The target is a ribbon-helix-helix domain-containing protein from Alphaproteobacteria.

Target sequence: MTGTIVKRSIEIAGHRTSISLEDAFWAALKDIAAIEGKTLRALIAEIDSSRGGTNLSSAIRLRVLAHYRHP

Starting nanobody, numbered sequentially: EVQLVESGGGLVRAGGSLRLSCAASLRSPDLEIKVMGWFRQDPGKEREFVAAISMFSPLTSYPDSVKGRFTISKDNARNAVYLQMNNLKPEDTAVYYCAVVLADSDSDNGYGYWGQGTQVTVSS

The two are predicted to dock like this:
């Protein structure tokens, strides 16, 4: 597993958005979606809607961190 | 790759209890289940998440609609999960589906294998 940032495009509510994440964070995000019974797209949409002015990729990293600190 | 068999559905009066079971059969020793979950669906409505359990840790998850009434548990030796449903209400009436997420899944949707469903009917 590398620390290489990978740029990914995803569609949220008909709008394409770009996410730049290391593979480890992407995999962790998928694990969180699974345990919460959501699609990955739905989880990202929730994070996007609640992030305020923060960068989406940064908001995702923070969400992953929060999950593993206090699941 | 994975076969899922649900059981334990039926008709029960409001306030009653049911216990659902789901057993997974893996076609290959290389397959490993990461998460097992329960979903339910009313006719004409979207599928609703009910409960999930990690097969690697004690972690469980429930939506507010069932929290405190439903409990998911597992038997790793049998690749099985159970859903104890207490204080059932008419709005819990649905087809209940078991689903799994495999370790090393490439799918963005996670839950790649689903059972046929078992009917739960809660009468007033």
């Amino acid at each position: 597993m590398t620390g290489t940032i990978v740029k990914r495009s995803i569609e949220i509510a008909g709008h394409r958005t770009s996410i730049s994440l290391e593979d480890a964070f992407w995999a962790a995000l998928k694990d969180i979606a699974a345990i919460e019974g959501k699609t990955l797209r739905a989880l990202i949409a929730e994070i996007d809607s609640s992030r305020g002015g923060t960068n989406l990729s940064s908001a995702i990293r923070l969400r992953v961190l929060a999950h593993y600190r206090h699941p | 790759e994975v076969q899922l068999v649900e059981s334990g559905g039926g008709l029960v009066r409001a306030g009653g209890s049911l216990r659902l079971s789901c057993a997974a059969s893996l076609r290959s020793p290389d397959l490993e289940i990461k998460v097992m979950g329960w979903f339910r669906q009313d006719p004409g409505k979207e599928r609703e998440f009910v409960a999930a359990i990690s097969m690697f840790s004690p972690l469980t998850s429930y939506p507010d609609s069932v929290k405190g009434r439903f409990t998911i548990s597992k038997d790793n030796a049998r690749n099985a999960v159970y859903l104890q449903m207490n204080n059932l209400k008419p709005e819990d009436t649905a087809v209940y589906y078991c689903a799994v997420v495999l370790a090393d899944s490439d799918s963005d949707n996670g839950y790649g294998y689903w059972g046929q469903g078992t009917q739960v009917t809660v009468s007033s």

All structures and binding effects described here are computed predictions, not measurements.

## Step 1: Positions 34, 59, 108 and 109

K34->N + L59->V + D108->L + N109->T ranks far lower than the starting design, which remains the incumbent. In CDR1, the salt bridge from binder K34 to target D31 becomes a neutral hydrogen bond. In CDR3, L108 adds packing against target W26 and a backbone hydrogen bond with target L40. These gains may not repay the lost charge pair, although no substitution is isolated.

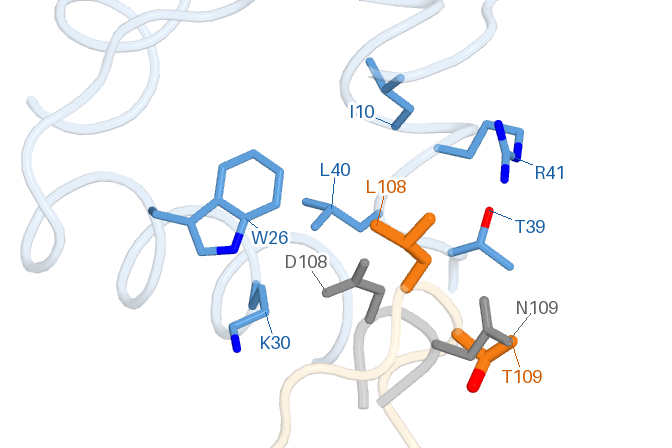
D108->L and N109->T near target W26, T39 and L40, with old side chains gray, new ones orange and target residues blue. In every panel, a dashed line is a polar contact in that particular model; the description keeps to bonds found in a majority of the models.

## Step 2: Positions 59, 61, 107 and 111

L59->F + S61->W + S107->G + Y111->F underperforms heavily in silico. The variant has no reliable pose, so only its starting contacts can be read. Binder S61 (CDR2) and Y111 (CDR3) hydrogen-bond to the backbone of target I35 and A34, respectively, and both substitutions remove a hydroxyl suited to that role.

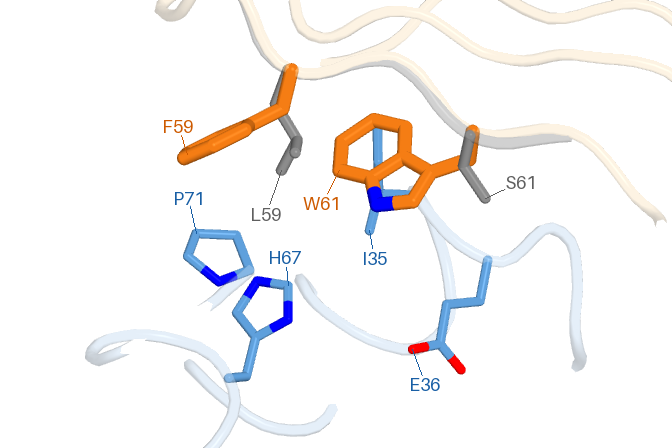
S61->W and L59->F, overlaid on the earlier pose, near target I35, E36 and H67.

## Step 3: Positions 34, 105 and 108

With K34->Y + S105->E + D108->F, predicted affinity is much lower, and the binder cannot be placed with confidence. Tyrosine cannot reproduce the salt bridge to target D31, while phenylalanine adds bulk where binder D108 rests against target L40. Either could contribute.

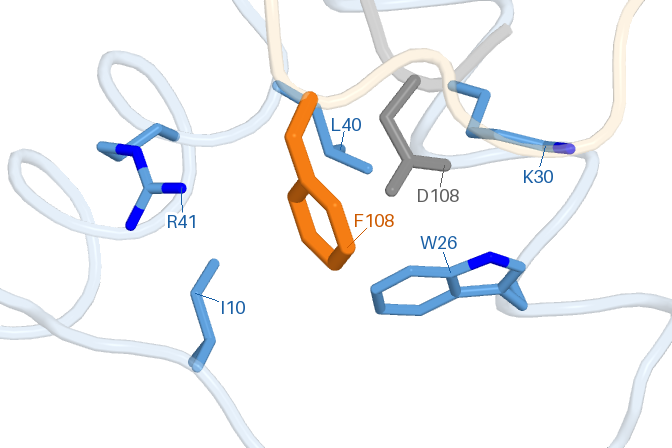
D108->F near target W26, L40 and R41.

## Step 4: Positions 54, 61, 108 and 111

S54->A + S61->I + D108->S + Y111->T ranks far below the incumbent and leaves the binding mode uncertain. Isoleucine lacks the hydroxyl of binder S61, and threonine is probably too short to reach target A34 as binder Y111 does.

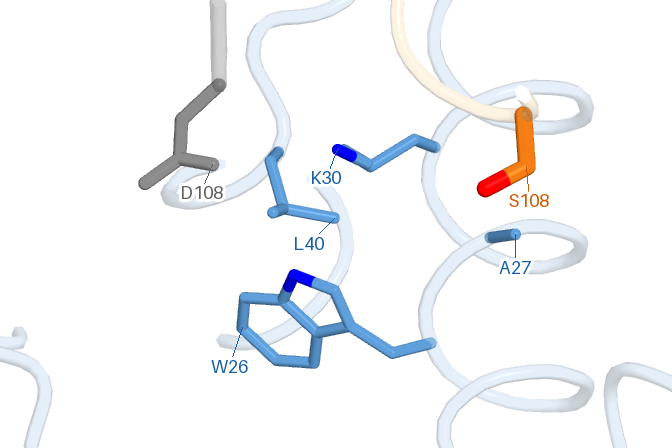
D108->S, overlaid on the earlier pose, near target W26, K30 and L40.

## Step 5: Positions 59 and 110

L59->R + G110->P outperforms the starting design in silico and becomes the incumbent. Binder L59 in CDR2 packs only against target I35, whereas the longer arginine also reaches target H67 and P71 and hydrogen-bonds to the H67 backbone. In CDR3, P110 packs on target A34, where glycine had no stable contact.

Proline may also stiffen the loop. Binder D106 gains a salt bridge to target K30, and binder D108 exchanges packing on target L40 for a backbone hydrogen bond. The two substitutions share the credit.

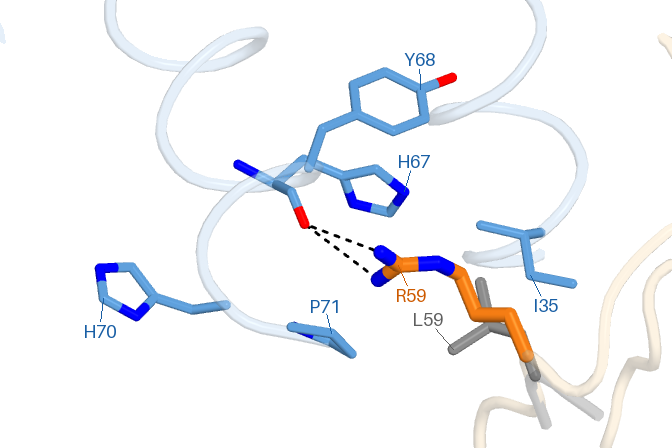
L59->R near target I35, H67 and P71.

## Step 6: Positions 35, 54 and 101

Predicted affinity is higher with V35->A + S54->F + V101->A, and all three are carried forward. In CDR2, binder S54 only grazes target I35, but phenylalanine packs against both I35 and D31 on the target helix. The alanines at binder 35 (CDR1) and 101 (CDR3) give up most of the valines' contact with target A34, and binder P110 now also reaches target A33. Smaller side chains may let the helix settle against the new ring.

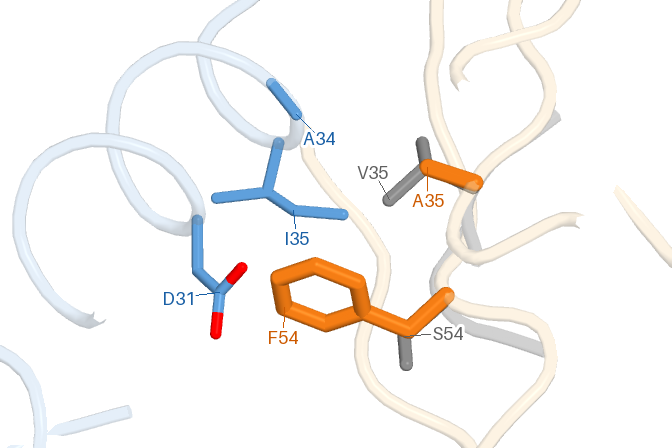
S54->F and V35->A near target D31, A34 and I35.

## Step 7: Positions 35 and 108

A35->I + D108->G ranks much lower than the incumbent. Binder I35 adds packing on target D31 and A34. Glycine keeps the backbone hydrogen bond with target L40 but loses the aspartate's salt bridge and hydrogen bond to target R41. That loss is a plausible cause, as is renewed bulk against the helix.

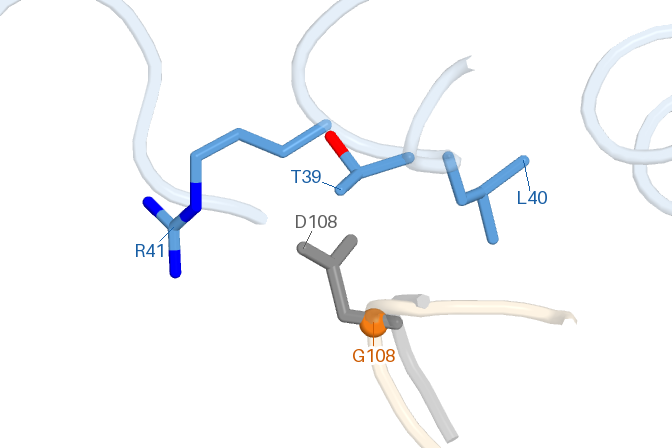
D108->G near target T39, L40 and R41.

## Step 8: Positions 34, 54 and 111

K34->G + F54->H + Y111->F underperforms by a wide margin in silico, with no dependable model of the complex. The substitutions remove the charge facing target D31, make the ring against target I35 more polar and delete the hydroxyl directed at the target A34 backbone. Their effects cannot be separated.

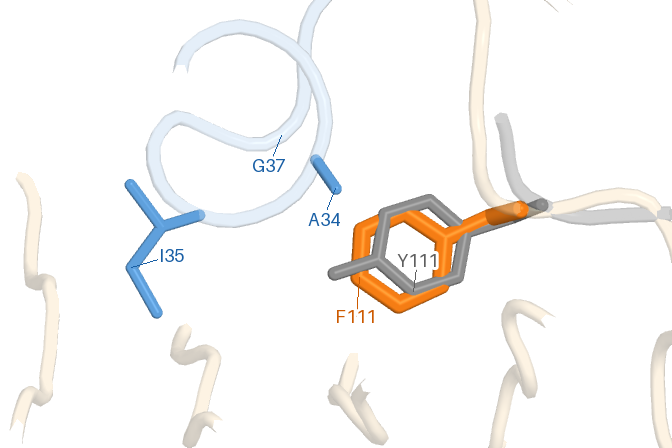
Y111->F, overlaid on the earlier pose, near target A34, I35 and G37.

## Step 9: Positions 54, 106, 108 and 109

F54->I + D106->R + D108->S + N109->Q gives much lower predicted affinity. Binder I54 still packs on target I35 but no longer on D31. Reversing the charge at binder 106 breaks the salt bridge to target K30, S108 loses the bonds to target L40 and R41, and Q109 hardly meets target T39. CDR3 appears to lose much of its hold on this basic patch.

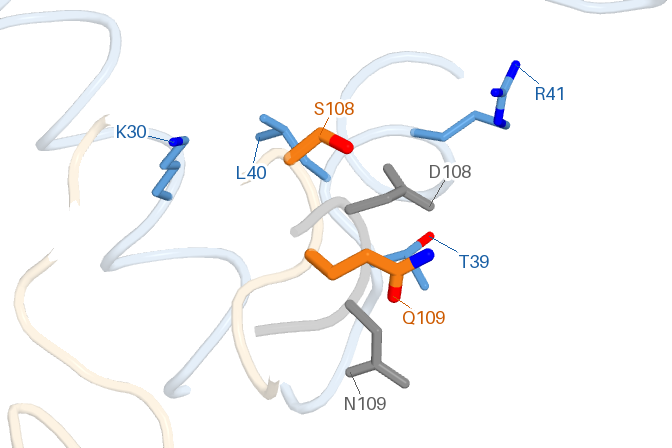
D108->S and N109->Q near target T39, L40 and R41.

## Step 10: Positions 61 and 105

S61->D + S105->K ranks far lower, and no trustworthy pose emerges. Aspartate cannot donate a hydrogen bond to the target I35 backbone as serine can, and it would sit near the acidic target E36. The new lysine would lie near target K30, so charge repulsion is possible at both sites.

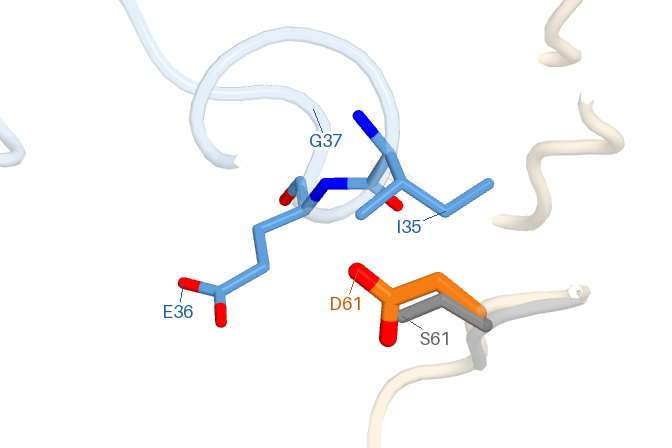
S61->D, overlaid on the earlier pose, near target I35, E36 and G37.

## Step 11: Positions 54, 57, 105 and 107

F54->Y + S57->N + S105->H + S107->G ranks higher and becomes the incumbent. Binder Y54 keeps the ring's packing on target D31 and I35 and adds hydrogen bonds to the target D31 backbone and to target H67, linking two helical segments. Binder H105 forms a backbone hydrogen bond to target K30, and binder F56 now packs on target D31. N57 makes no lasting contact, and G107 only brushes target L40. The tyrosine hydroxyl is a likely contributor, but it is not tested alone.

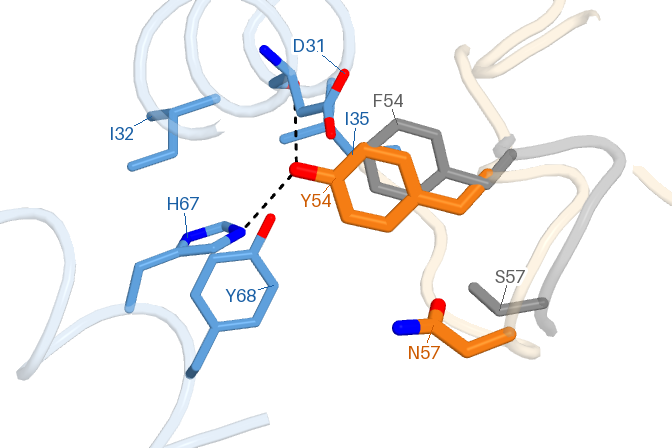
F54->Y and S57->N near target D31, I35 and H67.

## Step 12: Positions 54 and 56

Predicted affinity is lower for Y54->V + F56->Y. Valine retains packing on target I35 but loses the contacts with target D31 and H67. Binder Y56 trades packing on target D31 for a hydrogen bond, which apparently does not compensate.

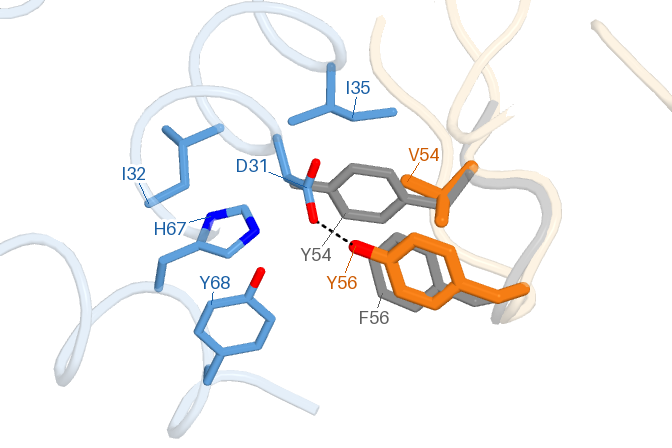
Y54->V and F56->Y near target D31, I35 and H67.

## Step 13: Positions 54, 59, 60 and 110

Y54->R + R59->S + T60->W + P110->E strongly underperforms the incumbent in silico. Binder R54 preserves the tyrosine's hydrogen bonds but not its packing on target D31. Serine gives up the contacts of binder R59 with target H67, H70 and P71, and W60 adds almost no contact. New salt bridges from binder E110 to target K30 and from binder D108 to target R41 do not rescue the variant, suggesting that charge pairing alone is insufficient.

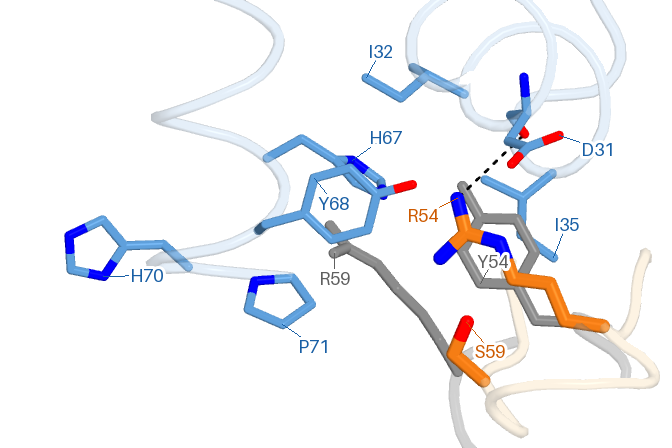
Y54->R and R59->S near target D31, H67, H70 and P71.

## Step 14: Positions 34 and 54

With K34->D + Y54->F, the design ranks far lower. Binder D34 puts a negative charge beside target D31 in place of a salt bridge. F54 keeps the packing but loses the hydrogen bonds to target D31 and H67. Because phenylalanine was present in an earlier incumbent, the charge reversal is the likelier main cause.

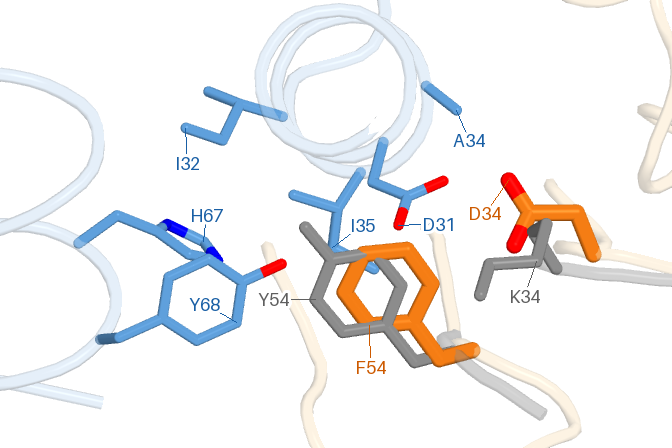
Y54->F and K34->D near target D31, I35 and H67.

## Step 15: Positions 52, 54, 101 and 111

Predicted affinity is far lower for A52->K + Y54->A + A101->G + Y111->R, whose pose remains unresolved. The variant removes the tyrosines that contact target D31, A34 and I35. It also puts a long, charged side chain where binder A52 in CDR2 packs on the hydrophobic target I35, probably a poor fit.

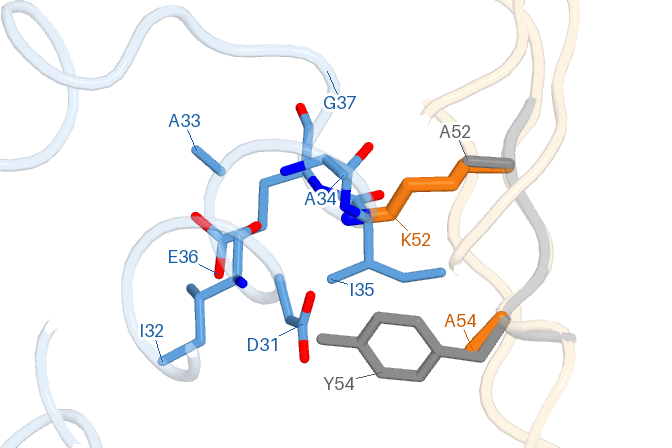
Y54->A and A52->K, overlaid on the earlier pose, near target D31, A34 and I35.

## Step 16: Positions 60, 61, 104 and 108

T60->D + S61->I + D104->W + D108->G underperforms markedly in silico. The binder adopts a different pose, in which I61 packs on target E36 instead of bonding to the target I35 backbone. Binder G108 has left target T39, L40 and R41, and neither D60 nor W104 finds a stable partner. Losing the anchors at 61 and 108 may permit the shift.

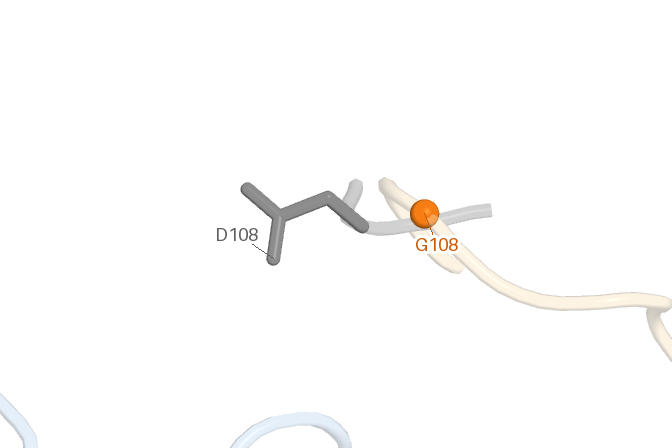
D108->G, with the earlier binder overlaid on the new pose and no target residue close enough to draw.

## Final design and target preferences

The best design comes from step 11 and ranks far higher than the start, with a confidently predicted interface. It carries V35->A + S54->Y + S57->N + L59->R + V101->A + S105->H + S107->G + G110->P.

Final sequence: EVQLVESGGGLVRAGGSLRLSCAASLRSPDLEIKAMGWFRQDPGKEREFVAAIYMFNPRTSYPDSVKGRFTISKDNARNAVYLQMNNLKPEDTAVYYCAVALADHDGDNPYGYWGQGTQVTVSS

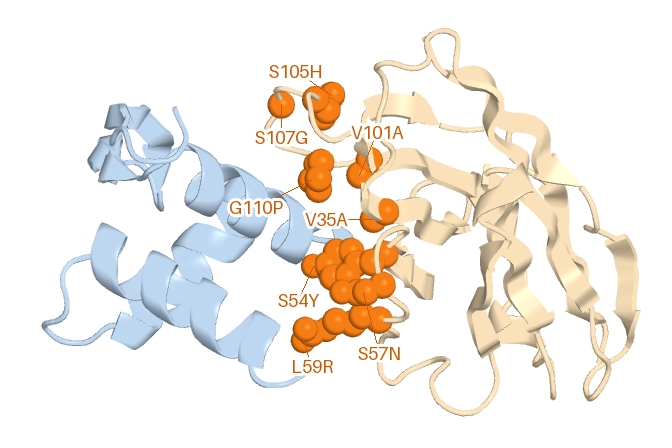
The final complex, with the target pale blue, the binder pale orange and side chains that differ from the start as orange spheres.

The predictions favor a binder that grips the target helix from K30 to E36 and extends to target T39–R41 and H67–P71. Target D31 is best matched by a positive charge at binder 34. Around target I35, the favored binder has a small A52, a hydrogen-bonding S61 and an aromatic ring at 54, preferably a tyrosine that also reaches target H67. Binder R59 supplies a long hydrogen-bond donor for the target's C-terminal end.

At target A34, the predictions favor binder P110 and Y111, with small residues at 35 and 101. Binder D108 holds target T39–R41, and framework F39 and F49 cover target G37.

Every variant replacing binder K34, S61, D108 or Y111 ranks far lower, though always alongside other substitutions. The predictions also argue against like charges near target D31, E36 or K30, against non-aromatic residues at binder 54, and against giving up established hydrogen bonds for extra hydrophobic bulk.